# A nanobody against a helical face of a histidine phosphotransferase

How do you grip a surface where acidic, basic and greasy side chains lie side by side? A binder has to cover the nonpolar patches without stranding the charges between them. That was the problem posed by our target, a histidine phosphotransferase from Chlorobiales.

Here was the target: MRIAQDMKKITVHVDAELQDIVPLFLENRRADVAKLTHAVQNGMLTEVYSIAHNLAGTGAGYGFEEISLIGRAMCDALKMNYLDALPPLISRLQTYLDAVEVVYRPSE

And here was the starting nanobody: EVQLVESGGGLVQPGGSLRLSCAASGGTISNSAMGWFRQAPGKEREFVAAIFVRYGITAYADSVKGRFTISADNSKNTAYLQMNSLKPEDTAVYYCAKGSPGGPPDWGQGTLVTVSS

Predicted structure:
């Protein structure tokens, strides 16, 4: 029995025409968690902003509104100079990516 | 247009408490960062506290940790700053800020807090 057995899954419905693209998109977002963690630990704020801006700008277009909202929150943290919020936001992104399950729907 | 109206400032003795409110209109706070900043005479505006309302994630300046608490009420579209154990060094004009997509934050007009005997 897994320790995290009560973790809720998040269903996201995506156009089936995107089925060849979405797995790579999500894999890249999982790599972004590691890059963000490294960048924050090393004070690389320009890199944090670049990744966060990309999250904010692309997530919703693939059906992942939450990715865009988290990216926006990170951009806001940088604009308002409250950097202590970055680690919990990165953790939120990781949790979302672990919980998301994609369901493909036929396109018209 | 987003408008932010701060209230709750005033004169208080050292060790006292105040609660600031920031009521937002023209935009919802539920998916935004809400922040408090302060500016003392002759100083630059400095960060005090922020909340990402959707997630309940908060951040504080070191100088206020343990004394100040930021919160939000989505049903009233309002952010709050509870300020306890106030010190003369906390005297400043306090500004509310709201994050906005792709642009600079929206700012309120400020509310004066004076901590003095």
């Amino acid at each position: 029995m897994r320790i995290a057995q009560d973790m809720k899954k998040i269903t996201v419905h995506v156009d089936a025409e995107l089925q060849d693209i979405v797995p790579l998109f999500l894999e890249n977002r999982r790599a972004d968690v590691a890059k963000l963690t490294h960048a924050v630990q090393n004070g690389m704020l320009t890199e944090v902003y670049s990744i966060a801006h990309n999250l904010a700008g692309t997530g919703a277009g693939y059906g992942f509104e939450e990715i865009s909202l988290i990216g926006r929150a990170m951009c806001d943290a940088l604009k308002m100079n409250y950097l202590d919020a970055l680690p919990p936001l990165i953790s939120r992104l990781q949790t979302y990516l672990d919980a998301v399950e994609v369901v493909y729907r036929p396109s018209e | 247009e987003v408008q932010l109206v701060e209230s709750g400032g005033g004169l208080v003795q050292p060790g006292g408490s105040l609660r600031l409110s920031c009521a937002a209109s023209g935009g919802t706070i539920s998916n935004s960062a809400m922040g408090w900043f302060r500016q003392a005479p002759g100083k630059e505006r400095e960060f005090v506290a922020a909340i990402f309302v959707r997630y309940g994630i908060t951040a504080y300046a070191d100088s206020v940790k343990g004394r100040f608490t930021i919160s939000a009420d989505n049903s009233k579209n309002t952010a709050y700053l509870q300020m306890n154990s106030l010190k003369p060094e906390d005297t400043a004009v306090y500004y509310c800020a709201k994050g906005s997509p792709g642009g600079p934050p929206d700012w309120g007009q400020g509310t004066l807090v004076t901590v003095s005997s």

All the structures and binding effects here came from computation alone, with nothing measured. Numbering runs sequentially along each chain, without an antibody scheme. A script chose the changes, always in the nanobody and always on the current lead.

At the start, binder Ala33 and Ala50 rested against target Tyr82, while binder Phe52 lay across target Ala73, Asp76, Ala77, Ala85 and Leu89.

## The CDR2 and CDR3 loops

The first design changed tyrosine 55 to arginine and proline 101 to arginine. Predicted binding showed a large loss against the current lead. Tyr55 in CDR2 had grazed target Leu69 and Ala73, and Pro101 in CDR3 had no stable partner. The variant had no reliable pose, so its contacts could not tell us why.

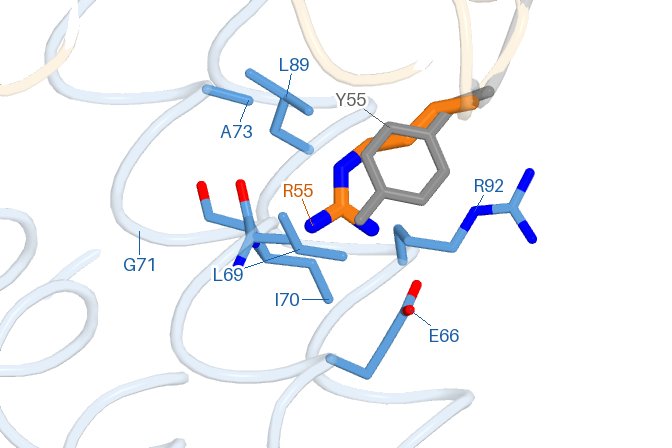
Tyrosine 55 to arginine, overlaid on the earlier pose near target Glu66, Leu69 and Arg92, with the old side chain gray, the new one orange and the target blue. The close-ups each come from a single predicted structure, whose polar contacts are dashed; the text goes by what most predictions agree on, which may be fewer bonds.

For isoleucine 57 to phenylalanine with proline 101 to glutamine, we expected weaker binding. Ile57 in CDR2 had only brushed target Leu89. A ring may have been too bulky there, but no trustworthy pose emerged.

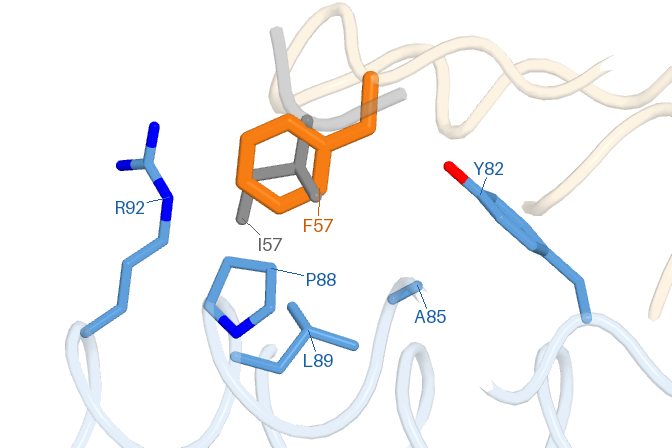
Isoleucine 57 to phenylalanine near target Ala85, Pro88 and Leu89.

With glycine 99 to alanine and proline 101 to tyrosine, predicted affinity increased. Gly99 had skimmed target Met80, whereas Ala99 packed against Asp76, and Tyr101 reached target Ala56, Arg72 and Cys75. Together they plausibly gave CDR3 a firmer foothold, and this became the current lead.

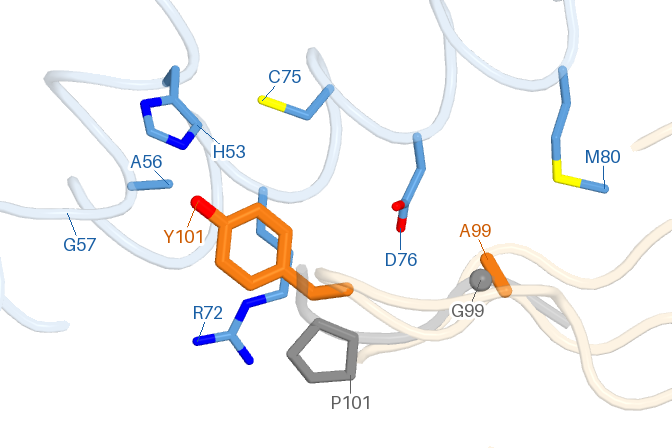
Glycine 99 to alanine and proline 101 to tyrosine near target Ala56, Arg72, Cys75 and Asp76.

Once tyrosine 55 went to glutamate and tyrosine 101 to lysine, the modelled interaction was undermined. Tyr55 had hydrogen-bonded to target Glu66 and packed on Leu89 and Arg92. In a shifted pose, Glu55 lay against target Arg72, close to the like-charged Asp76. Lys101 traded the ring's packing for glancing contact with target Lys79 and Met80.

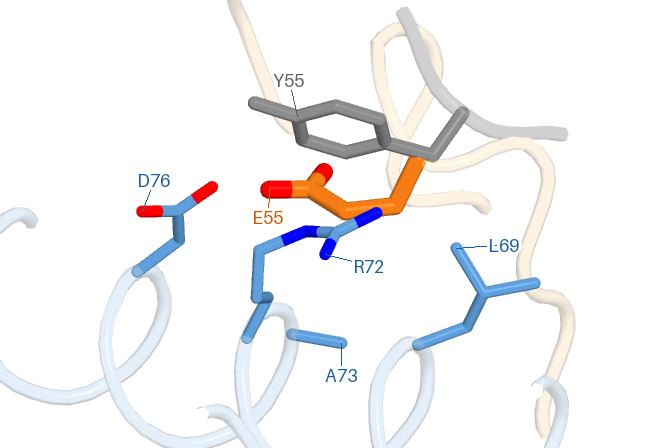
Tyrosine 55 to glutamate near target Arg72 and Asp76, with the old binder overlaid on the new pose.

Next came isoleucine 57 to valine and tyrosine 101 to asparagine, and computed binding was about level with the current lead. Valine kept isoleucine's contacts with target Ala85, Pro88 and Leu89. Asn101 hydrogen-bonded to target Arg72, perhaps compensating for the missing ring. Neither change was kept.

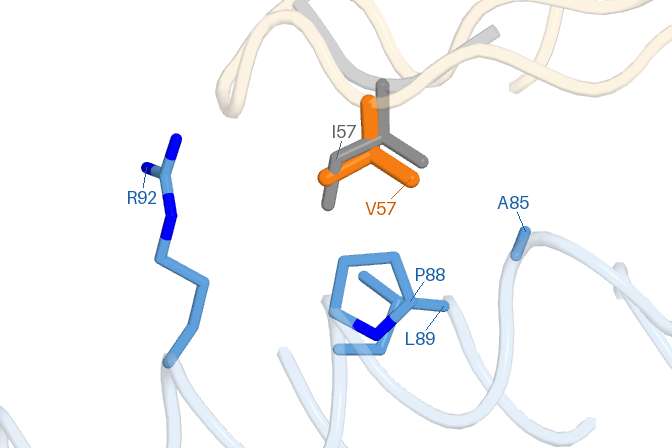
Isoleucine 57 to valine beside target Ala85, Pro88 and Leu89.

For alanine 99 to leucine with tyrosine 101 to arginine, we expected binding on par with the current lead's. The pose shifted, and Leu99 met target Tyr82 instead of Asp76. Arg101 formed a salt bridge with target Asp76 but sat near positive Lys79, while binder Arg54 lost its bridge to target Glu66. Gains and losses apparently cancelled, and the lead stayed.

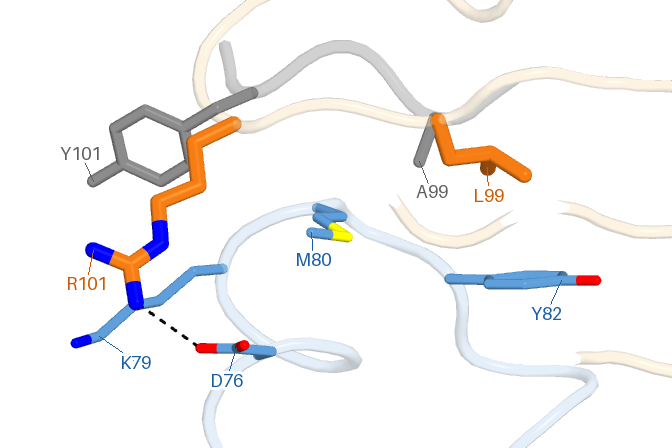
Alanine 99 to leucine and tyrosine 101 to arginine near target Asp76, Lys79 and Tyr82, with the old binder overlaid.

## Around target Tyr82 and the neighboring helices

With glycine 35 to tyrosine and tyrosine 55 to leucine, predicted affinity fell sharply. Gly35 in CDR1 had just reached target Tyr82, so a ring might have crowded it. Leucine also could not supply Tyr55's hydrogen bond to target Glu66. No dependable pose was found.

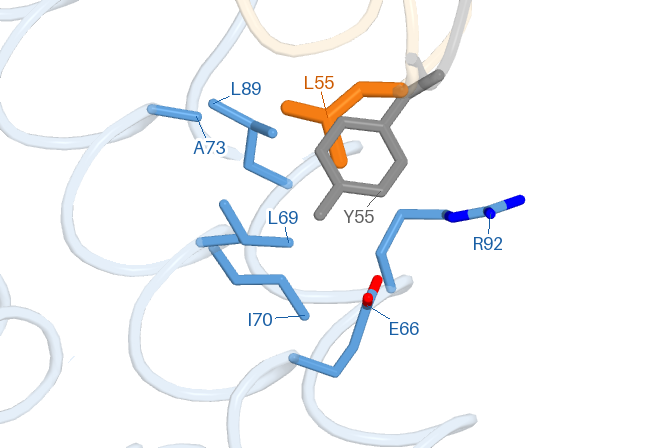
Tyrosine 55 to leucine, overlaid on the earlier pose near target Glu66, Leu89 and Arg92.

Once phenylalanine 52 became methionine and alanine 99 became isoleucine, the modelled interaction was badly weakened, with no settled pose. Phe52 had covered target Ala73, Ala77, Tyr82 and Ala85. Small alanines leave a shallow surface that probably suited a flat ring better than a flexible chain, though Ile99 may share the blame.

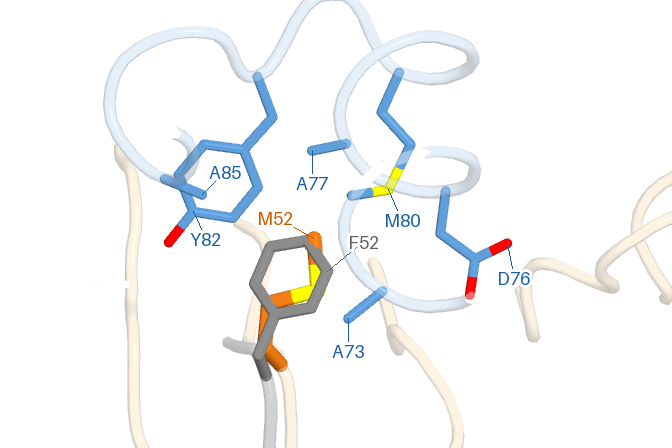
Phenylalanine 52 to methionine among target Ala73, Ala77, Tyr82 and Ala85.

Tyrosine 55 to arginine returned, now with proline 105 to isoleucine, and computed binding suffered a large loss. Pro105 in CDR3 had scarcely met target Met80. Arginine in Tyr55's place might have been repelled by target Arg92, but the pose was too uncertain to say.

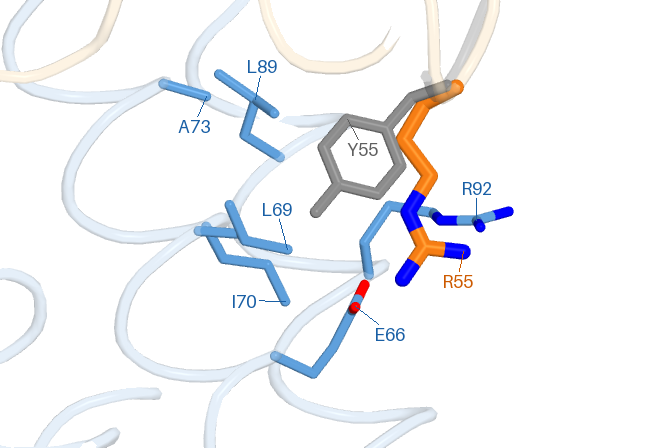
Tyrosine 55 to arginine, overlaid on the earlier pose near target Glu66, Leu89 and Arg92.

For glycine 35 to phenylalanine with tyrosine 55 to valine, we expected weaker binding than the current lead's. Phe35 did pack on target Tyr82, but the pose moved and binder Phe52 lost that same partner. Val55 settled against target Arg72 and Ala73, and both Tyr55's hydrogen bond and Arg54's salt bridge to target Glu66 were gone.

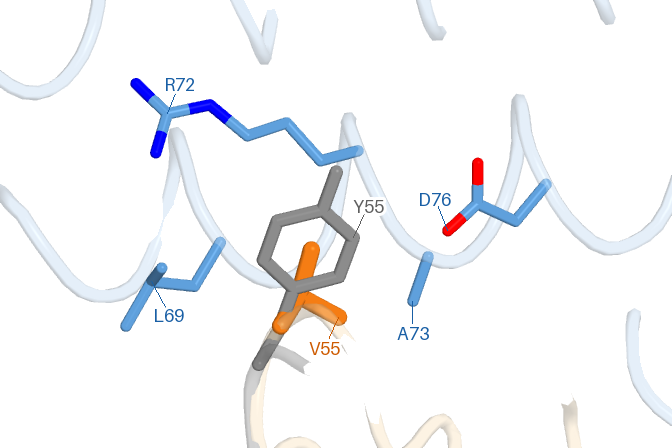
Tyrosine 55 to valine near target Arg72 and Ala73, with the old binder overlaid.

With tyrosine 55 to aspartate and isoleucine 57 to serine, predicted affinity dropped steeply, and no credible pose remained. Both old side chains had packed on target Leu89. Two short polar replacements presumably left that greasy patch poorly covered.

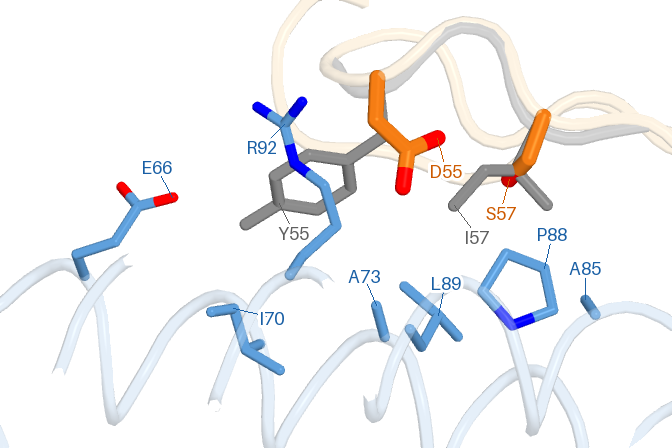
Tyrosine 55 to aspartate and isoleucine 57 to serine, overlaid on the earlier pose near target Glu66, Pro88 and Leu89.

## Around target Asp76, Met80 and Arg92

Once alanine 99 went to isoleucine and tyrosine 101 to histidine, the modelled interaction was weakened. The binder shifted, with Ile99 on target Met80 and Tyr82 and His101 on Lys79. Binder Arg54 again lost target Glu66, and unlike arginine earlier, histidine offered no salt bridge in exchange.

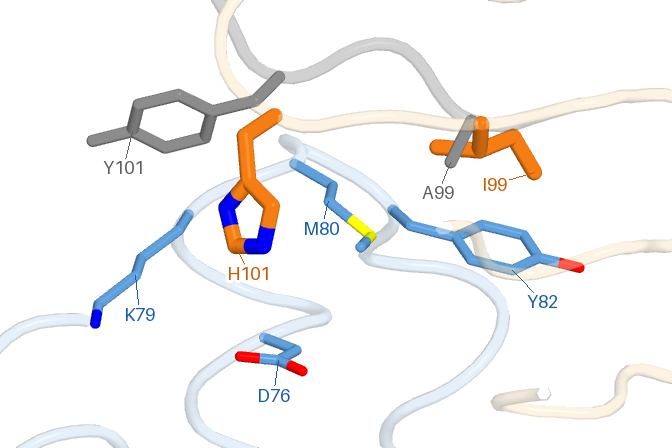
Alanine 99 to isoleucine and tyrosine 101 to histidine near target Lys79, Met80 and Tyr82, with the old binder overlaid.

We then examined tyrosine 55 to glutamate with serine 100 to aspartate, and predicted binding showed a gain. Glu55 again left target Glu66 for Arg72, near Asp76, while position 100 swapped a light touch on target Lys79 for one on Met80. Those contacts explained little. The shifted pose may have mattered more: binder framework residues Phe37 and Phe47 gained packing on target Asp84, Phe47 reached Pro88, and Arg54 now paired with Asp76. Glu55 had also appeared in a weaker design, so it could not take the credit alone. This became the current lead.

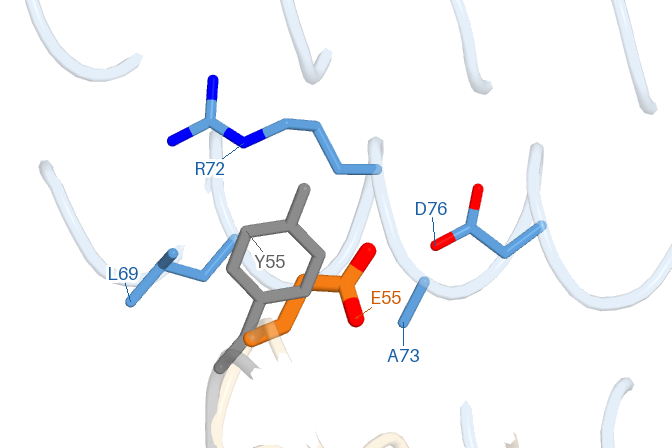
Tyrosine 55 to glutamate near target Arg72 and Asp76, with the old binder overlaid.

For arginine 54 to lysine with glycine 103 to threonine, we expected weaker binding. Lys54 kept the charge but lost the salt bridge to target Asp76, perhaps lacking arginine's reach and forked hydrogen bonding. Thr103 in CDR3 also lost glycine's faint contact with target Met80.

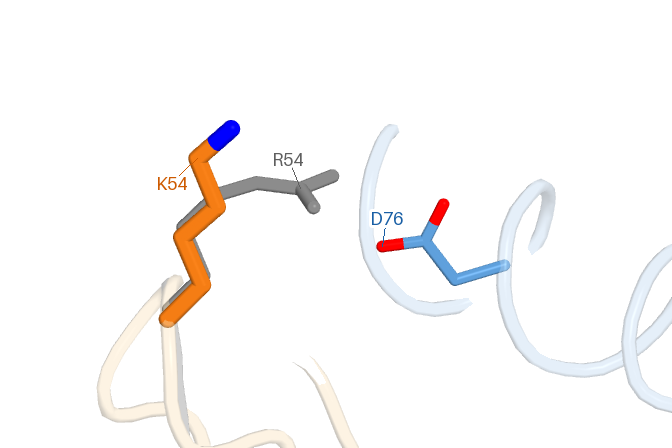
Arginine 54 to lysine near target Asp76.

With glutamate 55 to tyrosine and isoleucine 57 to leucine, predicted affinity decreased greatly. Tyr55 left target Arg72 and recovered Glu66, Leu89 and Arg92, while position 57 moved from target Leu69 and Ala73 toward Pro88 and Leu89. The shift pulled binder Ala33 and Phe37 off target Tyr82, possibly the costlier side of the trade.

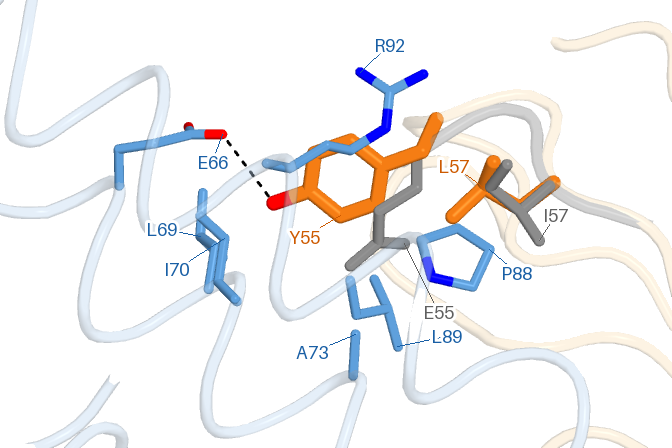
Glutamate 55 to tyrosine and isoleucine 57 to leucine near target Glu66, Leu89 and Arg92, with the old binder overlaid.

Once asparagine 31 became serine and glutamate 55 became tyrosine, the modelled interaction was roughly preserved. Ser31 in CDR1 dropped a marginal contact with target Met80. Tyr55 and Arg54 regained target Glu66, while the framework lost Asp84 and Pro88. The lead stayed, but this parity cast suspicion on Leu57 in the previous design.

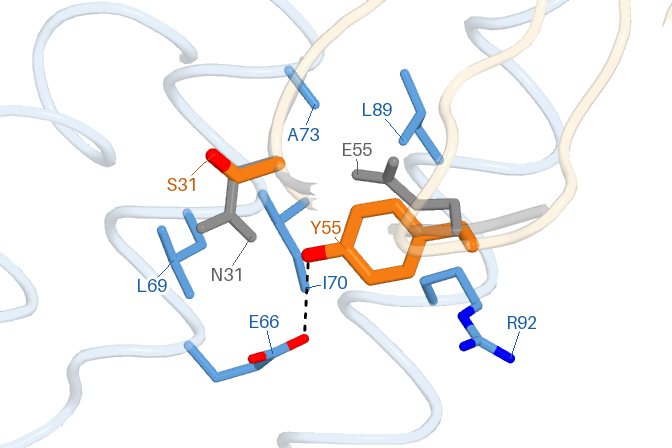
Asparagine 31 to serine and glutamate 55 to tyrosine, with target Glu66, Leu89 and Arg92 drawn and the old binder overlaid.

For isoleucine 57 to leucine with glycine 103 to threonine, computed binding showed a large loss and no reliable pose. Ile57 had fitted against target Leu69, Ala73 and Arg92, and Gly103 had brushed Met80. Branching next to the backbone, which isoleucine shares with the tolerated valine, may have mattered, though Thr103 had also featured in an earlier loss.

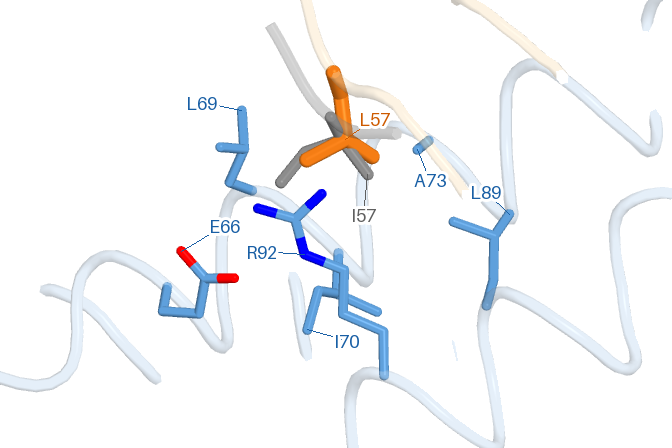
Isoleucine 57 to leucine near target Leu69, Ala73 and Arg92.

For alanine 33 to threonine with threonine 58 to tryptophan, we expected far weaker binding. Ala33 had nestled against target Met80 and Tyr82, and Thr58 in CDR2 had hydrogen-bonded to target Arg92 through both backbone and side chain. Either enlargement could have spoiled a close fit, and no convincing pose was available to decide.

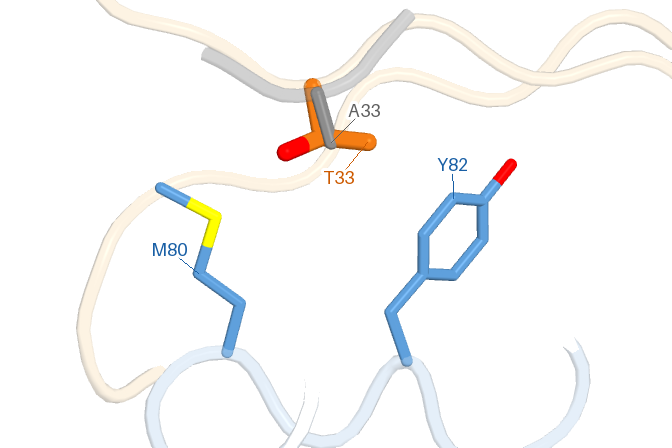
Alanine 33 to threonine beside target Met80 and Tyr82.

With asparagine 31 to proline and phenylalanine 52 to proline, predicted affinity plunged, leaving no secure pose. Asn31 had hardly touched target Met80, but Phe52 had spanned the site from target Ala73 to Leu89. Proline could not cover that surface and may have distorted both loops.

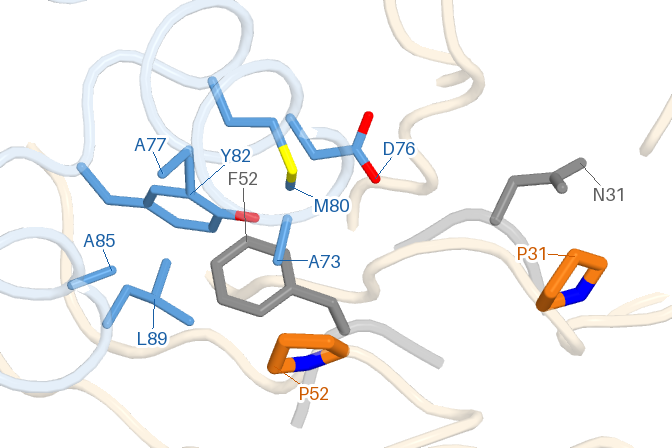
Asparagine 31 to proline and phenylalanine 52 to proline, with target Ala73, Met80, Tyr82 and Leu89 drawn.

## What this surface wants

The best design carried tyrosine 55 to glutamate, glycine 99 to alanine, serine 100 to aspartate and proline 101 to tyrosine. Its predicted binding was far better than the start's, with moderate confidence in the modelled interface.

Its sequence was: EVQLVESGGGLVQPGGSLRLSCAASGGTISNSAMGWFRQAPGKEREFVAAIFVREGITAYADSVKGRFTISADNSKNTAYLQMNSLKPEDTAVYYCAKADYGGPPDWGQGTLVTVSS

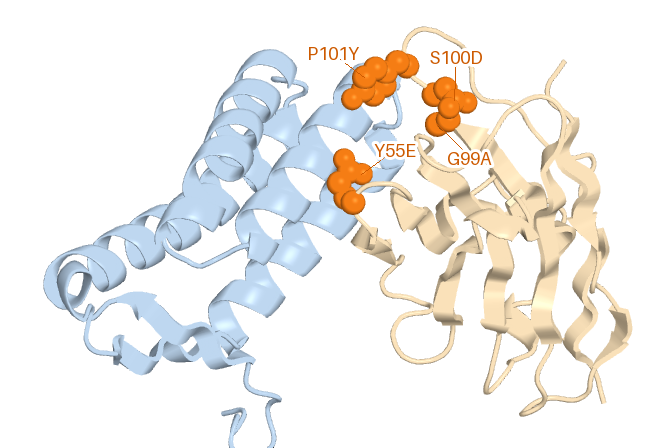
The final complex, with the target pale blue, the binder pale orange and the changed side chains as orange spheres.

Since changes came in pairs, the lessons for single positions remain inferences. The predictions favored a nonpolar core: the binder's aromatic Phe52 across target Ala73, Ala77 and Ala85, and small Ala33, Ala50 and Ala99 around target Tyr82. Framework Phe37 and Phe47 extended the packing to target Asp84, and position 57 suited isoleucine or, in the earlier pose, valine.

Around that core, they favored binder Arg54 paired with target Asp76 and Thr58 hydrogen-bonded to target Arg92. Tyr101 ended up hydrogen-bonded to target Asp76 and packed on Lys79 and Met80, although asparagine and arginine had been tolerated there. Position 55 accepted glutamate or tyrosine, depending on its companions and the pose.

The predictions argued against losing the ring at 52, adding bulk at 33, 35 or 58, and placing arginine at 55, lysine at 54 or leucine at 57. They favored judging the whole pose, because a contact gained in one place often came with another lost elsewhere.